# Fitting a helical minibinder to an arginine-rich surface

Arginine poses a double problem for a binder. Its tip is positively charged and donates hydrogen bonds, while its long stem can pack like a hydrocarbon. Our site, on a DUF3291 domain-containing protein from Rhodobacterales, mixes many arginines with small nonpolar side chains. Where should a 78-residue minibinder offer charge, and where should it offer a greasy surface?

Target sequence: MHLAEFNRGILRHDWDDPRLAEFTDNLDRVNAVAARSRGFVWMMPPDQMEAAQTDPGSPLGPDPRLASTLSVWTDARALHDFAFRSVHRRFFDRRDAWFAPQPGPRLVLWHVPEGHRPDAAEAADRMARLARDGASDRAFGWDWLRARGEID

Starting binder: SELERQKEAALDELEAIYPRIMDDFLRKLDEAEALGQSGAAEAERERVLAEFERQMAALDALYEEVKDWYEEQIALAQ

Modelled complex:
Amino acid sequence: MHLAEFNRGILRHDWDDPRLAEFTDNLDRVNAVAARSRGFVWMMPPDQMEAAQTDPGSPLGPDPRLASTLSVWTDARALHDFAFRSVHRRFFDRRDAWFAPQPGPRLVLWHVPEGHRPDAAEAADRMARLARDGASDRAFGWDWLRARGEID
Amino acid sequence: SELERQKEAALDELEAIYPRIMDDFLRKLDEAEALGQSGAAEAERERVLAEFERQMAALDALYEEVKDWYEEQIALAQ
């Protein structure tokens, strides 16, 4: 089994707003670092994610201020090591500067078979499940993994 | 306040270093991968990853130390 990760936020401003320059200037760097990290398997290509965020029939939107990432990792420790590494941690700790308050979770994790690459509909369903029902073996966050001893 | 402005300026200077470390890391990984798929290439990749982790941890530690120092000074000034 591999581990899927989906995160999302609604930006406080339009994508081209200078007040988001630090976020937008660093987004490609952080994603490039993720792609070169141990245990990285796949990330939804940026153009495909953009379409999923803006298409009228998309399960993620449409919202022109949506910023989201969908990725697959070999295991929970690999993703956790990346997520709490300084690069990703800086993005996380400063999220209130860039993202509006939002109801529900910003992150959802779930297990997938090796070779499986989730689409936007699967990610939206997993996040909705986490928001509605709380953590379970079908949709969870870091605390659920920690309770099971899969990360520290 | 003056302390709050000094804190912001100091942290902004530290924050400007993160992209430079990331760019250097990505460049060095490209160079390591250009060596092919040998044991030497994998060893260089691991060396570059370890160096990056050390640099980022050191910068994070400095950032937190500077932030905590200013927060303490601001609290004392009330």

All structures and outcomes here are computer predictions, with no laboratory measurement behind them. Each mutant is compared with its parent, the best design so far, and every swap is on the binder.

## L29→F

Q: L29, on the binder's first helix, rests against the target's R36. Does L29→F help or harm binding?

A: It helps greatly, by prediction, and this mutant becomes the parent. F29 still lies against R36, probably offering the arginine a broader, flatter face. The binder's L26 and L49 gain contact with target R36 and R38 respectively, while its E33 loses a salt bridge to R36 and its M56 leaves target V87.

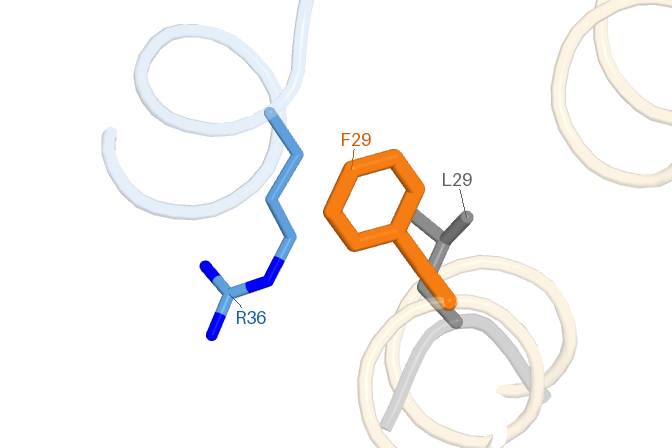
L29→F beside target R36, with the old side chain in gray, the new one in orange and the target in blue. Each close-up shows one of several predicted models, with close polar atoms joined by dashes; some don't hold up in repeat predictions, and the text doesn't count them.

## D60→N

Q: D60, on the second helix, forms a salt bridge with the target's R89. Would D60→N be worth keeping?

A: Not especially; predicted binding barely changes, so the parent stays. N60 hydrogen-bonds to the backbone of R89, which may make up for the lost charge pair.

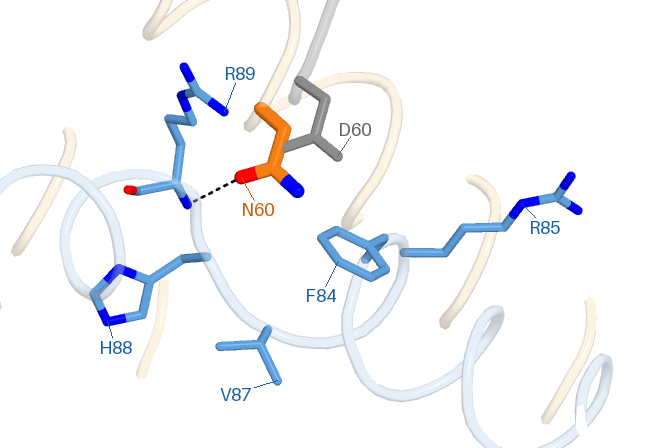
D60→N with target R85, V87, H88 and R89.

## M22→L

Q: The binder's M22 touches target R29 and V33. True or false: with M22→L, the binder no longer binds as well as its parent.

A: False; it is predicted to bind about as well, and the parent is retained. L22 keeps R29 but loses V33. New contacts elsewhere, including a salt bridge from binder E8 to target R90, may compensate.

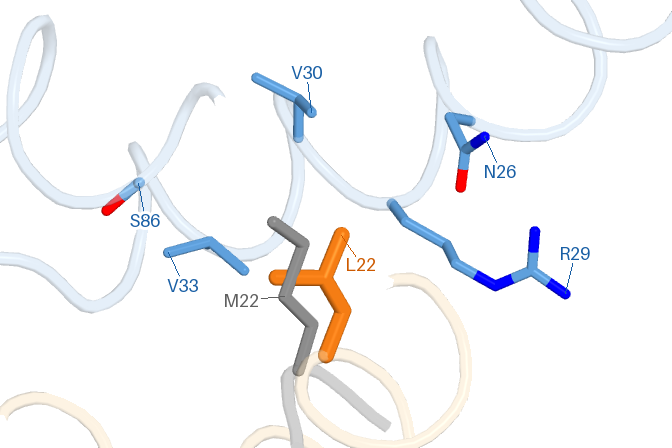
M22→L among target N26, R29, V30 and V33.

## D30→R, D60→Q and Y63→Q

Q: The binder's D30 and D60 pair with target R36 and R89 respectively, and its Y63 grazes R89. Evaluate D30→R, D60→Q and Y63→Q together: better binder, worse binder or equivalent?

A: A far worse binder in the prediction, with no reliable placement on the target. Removing acids and adding an arginine plausibly makes a poor match for this positive surface, though no single swap can be blamed.

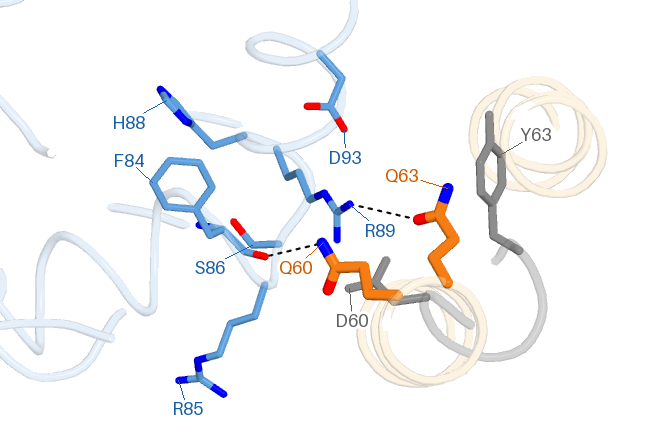
D60→Q and Y63→Q near target R85, S86, R89 and D93.

## D23→Y

Q: The binder's D23 lies against target R29 and forms a salt bridge with it. Plainly, does D23→Y help or harm?

A: It harms predicted binding severely, and the model cannot settle on a bound arrangement. Tyrosine removes the negative charge and adds considerable bulk, and either could be responsible. An aromatic ring evidently does not suit every position facing an arginine.

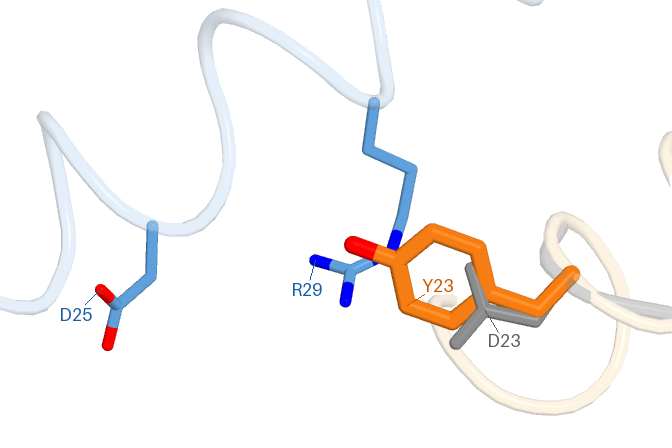
D23→Y, laid onto the parent's pose, beside target D25 and R29.

## L26→M

Q: The binder's L26 nestles against A32, V33 and R36 on a target helix. If L26→M were adopted, would it be worth keeping?

A: No, predicted binding declines. M26 reaches A32 and R36 but loses V33, and the binder's L49 comes away from target R38. Both side chains are nonpolar, so shape is the likely issue: branched leucine seems to fill this patch better than slender, flexible methionine.

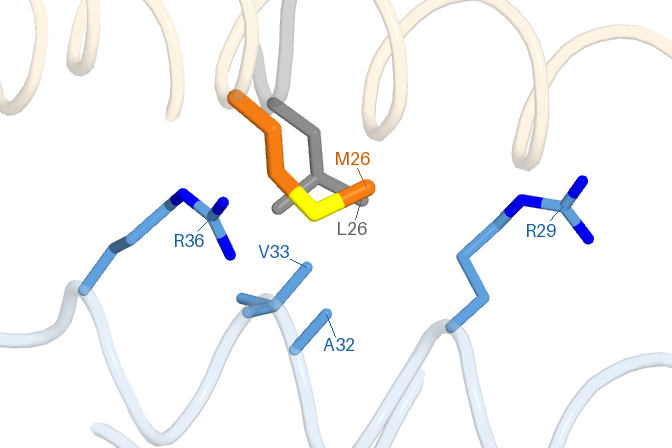
L26→M with target R29, A32, V33 and R36.

## M56→G

Q: M56, on the second helix, leans on S86 in a target loop. True or false: M56→G leaves the binder binding less well than its parent.

A: False; computed binding is about the same, and the parent stays. G56 only brushes target S86 and V87. Losing the whole side chain costs so little that its contact probably contributes little to begin with.

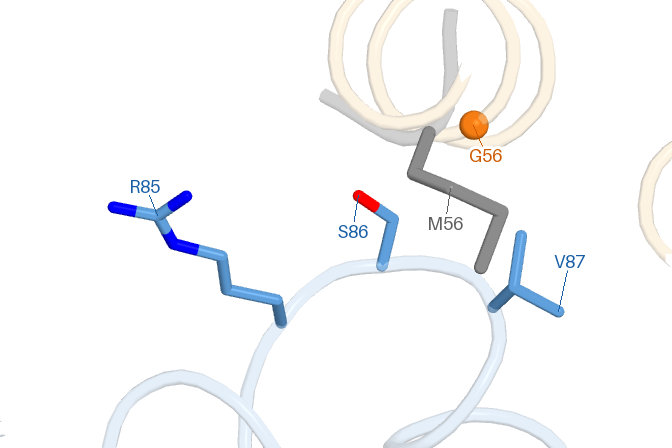
M56→G opposite target R85, S86 and V87.

## D30→N, F52→L and Y63→E

Q: The binder's D30 pairs with target R36, F52 sits against target V33, and Y63 skims target R89. Do D30→N, F52→L and Y63→E make a better, worse or equivalent binder?

A: A worse one, as modelled. N30 holds R36 by a hydrogen bond in place of the salt bridge, L52 contacts target V87 instead of V33, and the binder's L49 and E53 lose target R38. E63 gains a salt bridge to target R90, apparently too little to offset the combined losses.

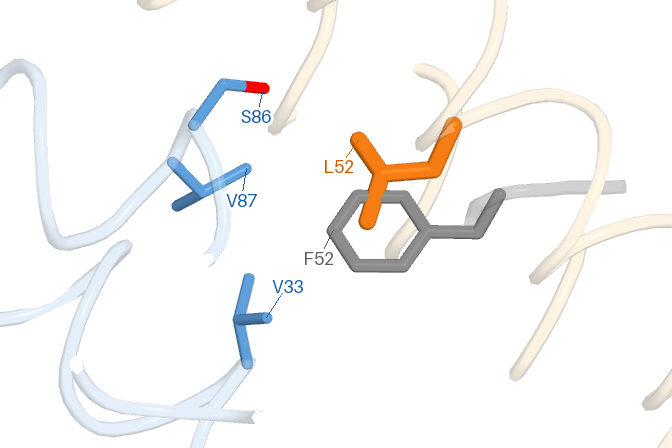
F52→L with target V33, S86 and V87.

## A50→W

Q: A50, on the second helix, makes only glancing contact with the target's R38. Does A50→W help or harm?

A: It harms predicted binding. W50 finds no lasting contact with the target, so its large ring adds nothing visible to the interface. The contacts do not explain the decline itself.

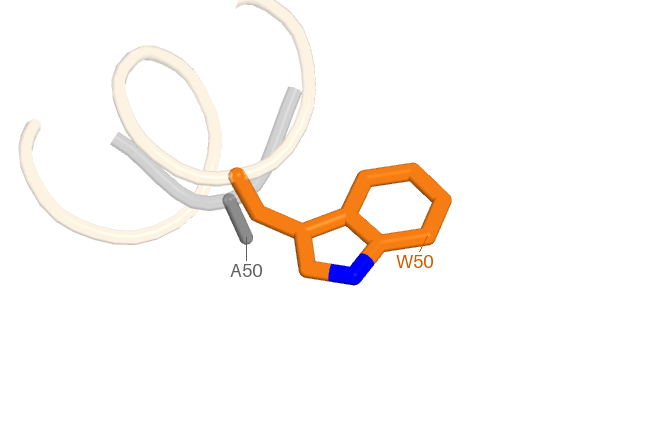
A50→W, with no target residue close enough to be drawn.

## A16→E, F25→Y and L26→R

Q: The binder's A16 has no stable target contact, while F25 and L26 both cover target V33 and R36, with L26 also reaching A32. Would A16→E, F25→Y and L26→R be worth keeping?

A: No, predicted binding falls sharply, and no trustworthy complex emerges. An arginine at binder position 26 would put positive charge on a nonpolar patch beside target R36. That is a plausible cause, but the other swaps may contribute.

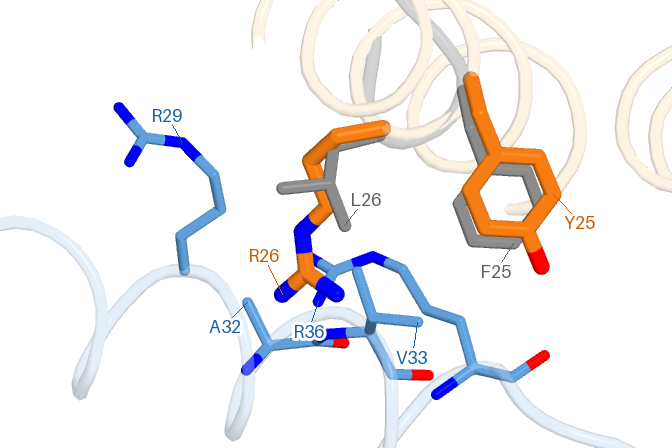
L26→R and F25→Y, laid onto the parent's pose, with target R29, A32, V33 and R36.

## F25→G, L26→V and D60→T

Q: The binder's F25 and L26 share target V33 and R36, and D60 pairs with target R89. True or false: with F25→G, L26→V and D60→T, binding falls short of the parent's.

A: True, it is expected to bind far less well. G25 and T60 make no consistent contact, and V26 touches target A32 and R36 but misses V33. Uncovering that valine probably matters, and glycine may also loosen the binder's helix.

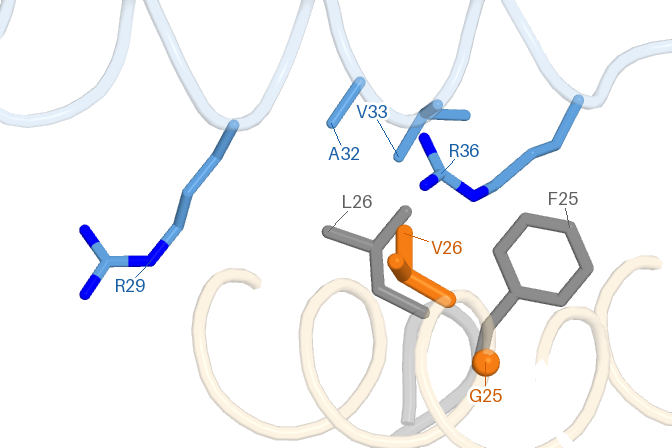
L26→V and F25→G facing target R29, A32, V33 and R36.

## E15→A, M22→T and Y63→V

Q: The binder's E15 touches target R90 and sits near the like-charged target E22. Its M22 contacts target R29 and V33, and its Y63 grazes target R89. Evaluate E15→A, M22→T and Y63→V: better, worse or equivalent?

A: Far worse, by prediction. The binder shifts on the target: A15 hardly reaches R90, T22 keeps only R29, and V63 has no steady partner. Binder L26 also loses V33, and binder L49 and E53 lose target R38. The smaller side chains together may no longer brace the helices in place.

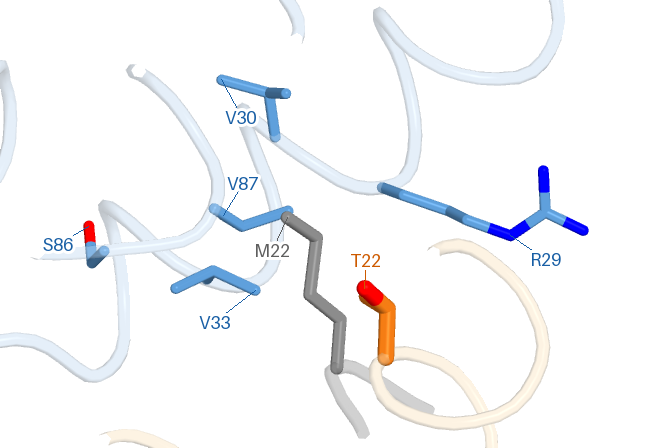
M22→T among target R29, V30, V33 and V87.

## M22→E, L49→H and D60→N

Q: The binder's M22 lies against target R29 and V33, L49 against target R38, and D60 pairs with target R89. Do M22→E, L49→H and D60→N help or harm?

A: They help predicted binding greatly, and this mutant becomes the parent. Binder E22 keeps methionine's contacts while adding a salt bridge to R29 and a hydrogen bond to target H88. H49 stays against R38 and hydrogen-bonds to the backbone of target R36. N60 hydrogen-bonds to the target backbone at R85, V87 and R89.

Glutamate seems well suited here, packing with its stem and pairing with its tip. D60→N alone changes little, which suggests the gain needs at least one of the other swaps, but their shares cannot be separated.

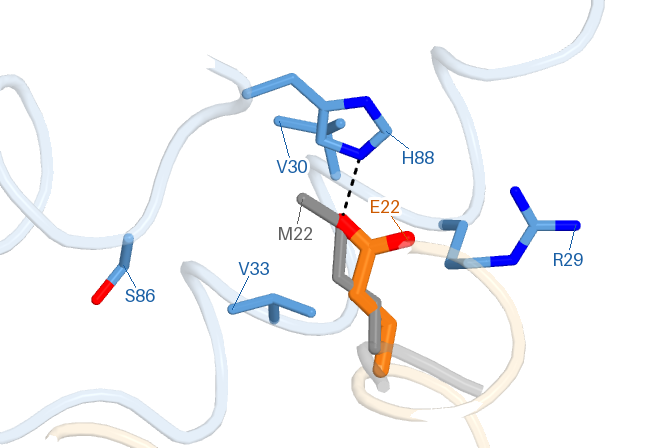
M22→E with target R29, V33, S86 and H88.

## E22→P, L26→Q and M56→V

Q: The binder's E22 now engages target R29, V33 and H88, L26 covers target A32, V33 and R36, and M56 meets target S86. Would E22→P, L26→Q and M56→V be worth adopting?

A: No, computed binding drops steeply, and the binder's position becomes uncertain. Proline removes the acid and tends to disrupt helices, while glutamine brings a polar group to a nonpolar patch. Either could undermine the first helix's fit.

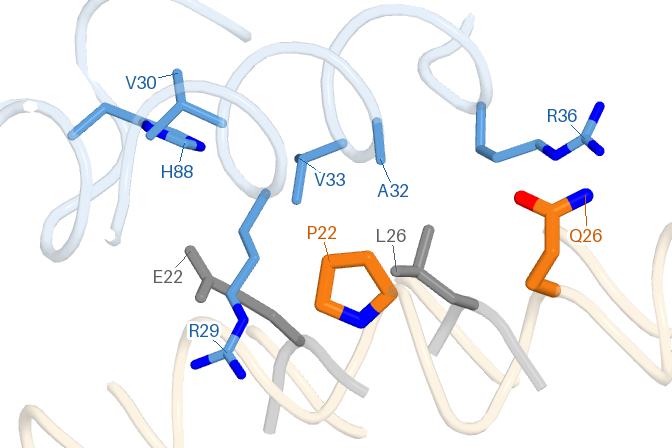
E22→P and L26→Q near target R29, A32, V33, R36 and H88.

## L11→V, L26→K and Y63→H

Q: The binder's L11 makes a backbone hydrogen bond with target R90, and L26 covers target A32, V33 and R36. Its Y63 lies along target R89 and R90, hydrogen-bonding to the latter. True or false: with L11→V, L26→K and Y63→H, the binder no longer matches its parent.

A: True, it is predicted to bind much less well, with no dependable bound structure. Lysine at binder position 26 may be repelled by the nearby arginines, though the swaps facing R90 could also matter.

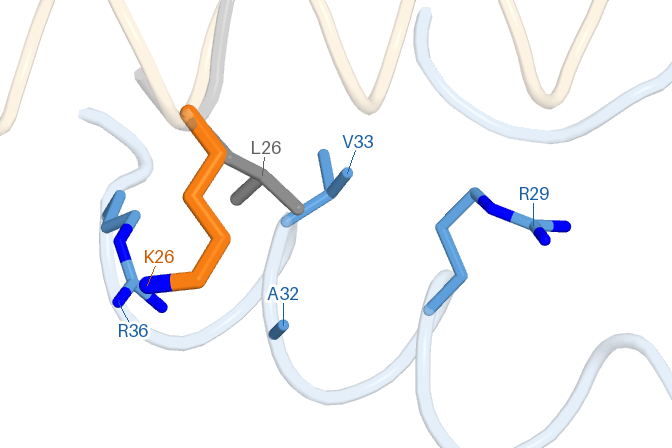
L26→K, laid onto the parent's pose, beside target R29, A32, V33 and R36.

## F25→L

Q: The binder's F25 spans target V33 and R36. Evaluate F25→L: better binder, worse binder or equivalent?

A: A far worse binder, according to the model. L25 retains V33 but loses R36. Farther along the helix, hydrogen bonds from binder L11 to target R90 and from binder E15 to target H88 disappear. Being nonpolar is apparently not enough here; the ring's reach may help seat the whole helix.

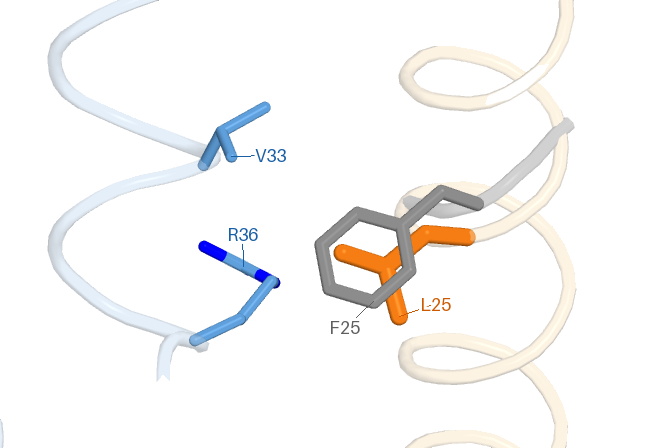
F25→L with target V33 and R36.

## What this target wants

The best design overall carries L29→F, M22→E, L49→H and D60→N. Its predicted binding is far better than the starting binder's, and its interface is modelled with confidence.

Final binder: SELERQKEAALDELEAIYPRIEDDFLRKFDEAEALGQSGAAEAERERVHAEFERQMAALNALYEEVKDWYEEQIALAQ

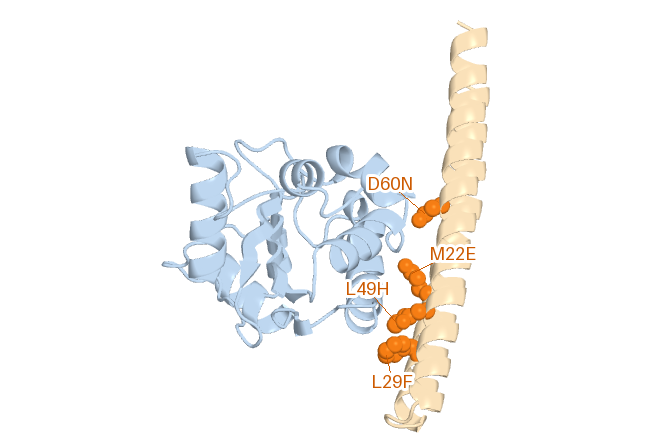
The final complex, with the target in pale blue, the binder in pale orange and the side chains that differ from the start as orange spheres.

The predictions favor a closely fitted nonpolar center on the binder's first helix: phenylalanine at 25 and 29 and leucine at 26, together covering target A32, V33 and R36. Single swaps support each choice.

Around that center, they favor acids facing arginines. Binder E22 and D23 meet target R29, binder D30 meets target R36, and binder E46 and E53 meet target R38. Of these, only D23 is tested alone. Histidine at 49 and asparagine at 60, both hydrogen-bonding to the target's backbone, are favored in combination with binder E22. The side chain at binder position 56 appears dispensable.

The predictions argue against trading D23 for a bulky neutral ring, shrinking F25 or placing tryptophan at 50. Every mutant that replaces L26 fares worse, as does every combination that adds arginine or lysine near the target's R36. The favored binder keeps the target's V33 covered, lays aromatic rings along R36 and meets the surrounding positive charges with acids.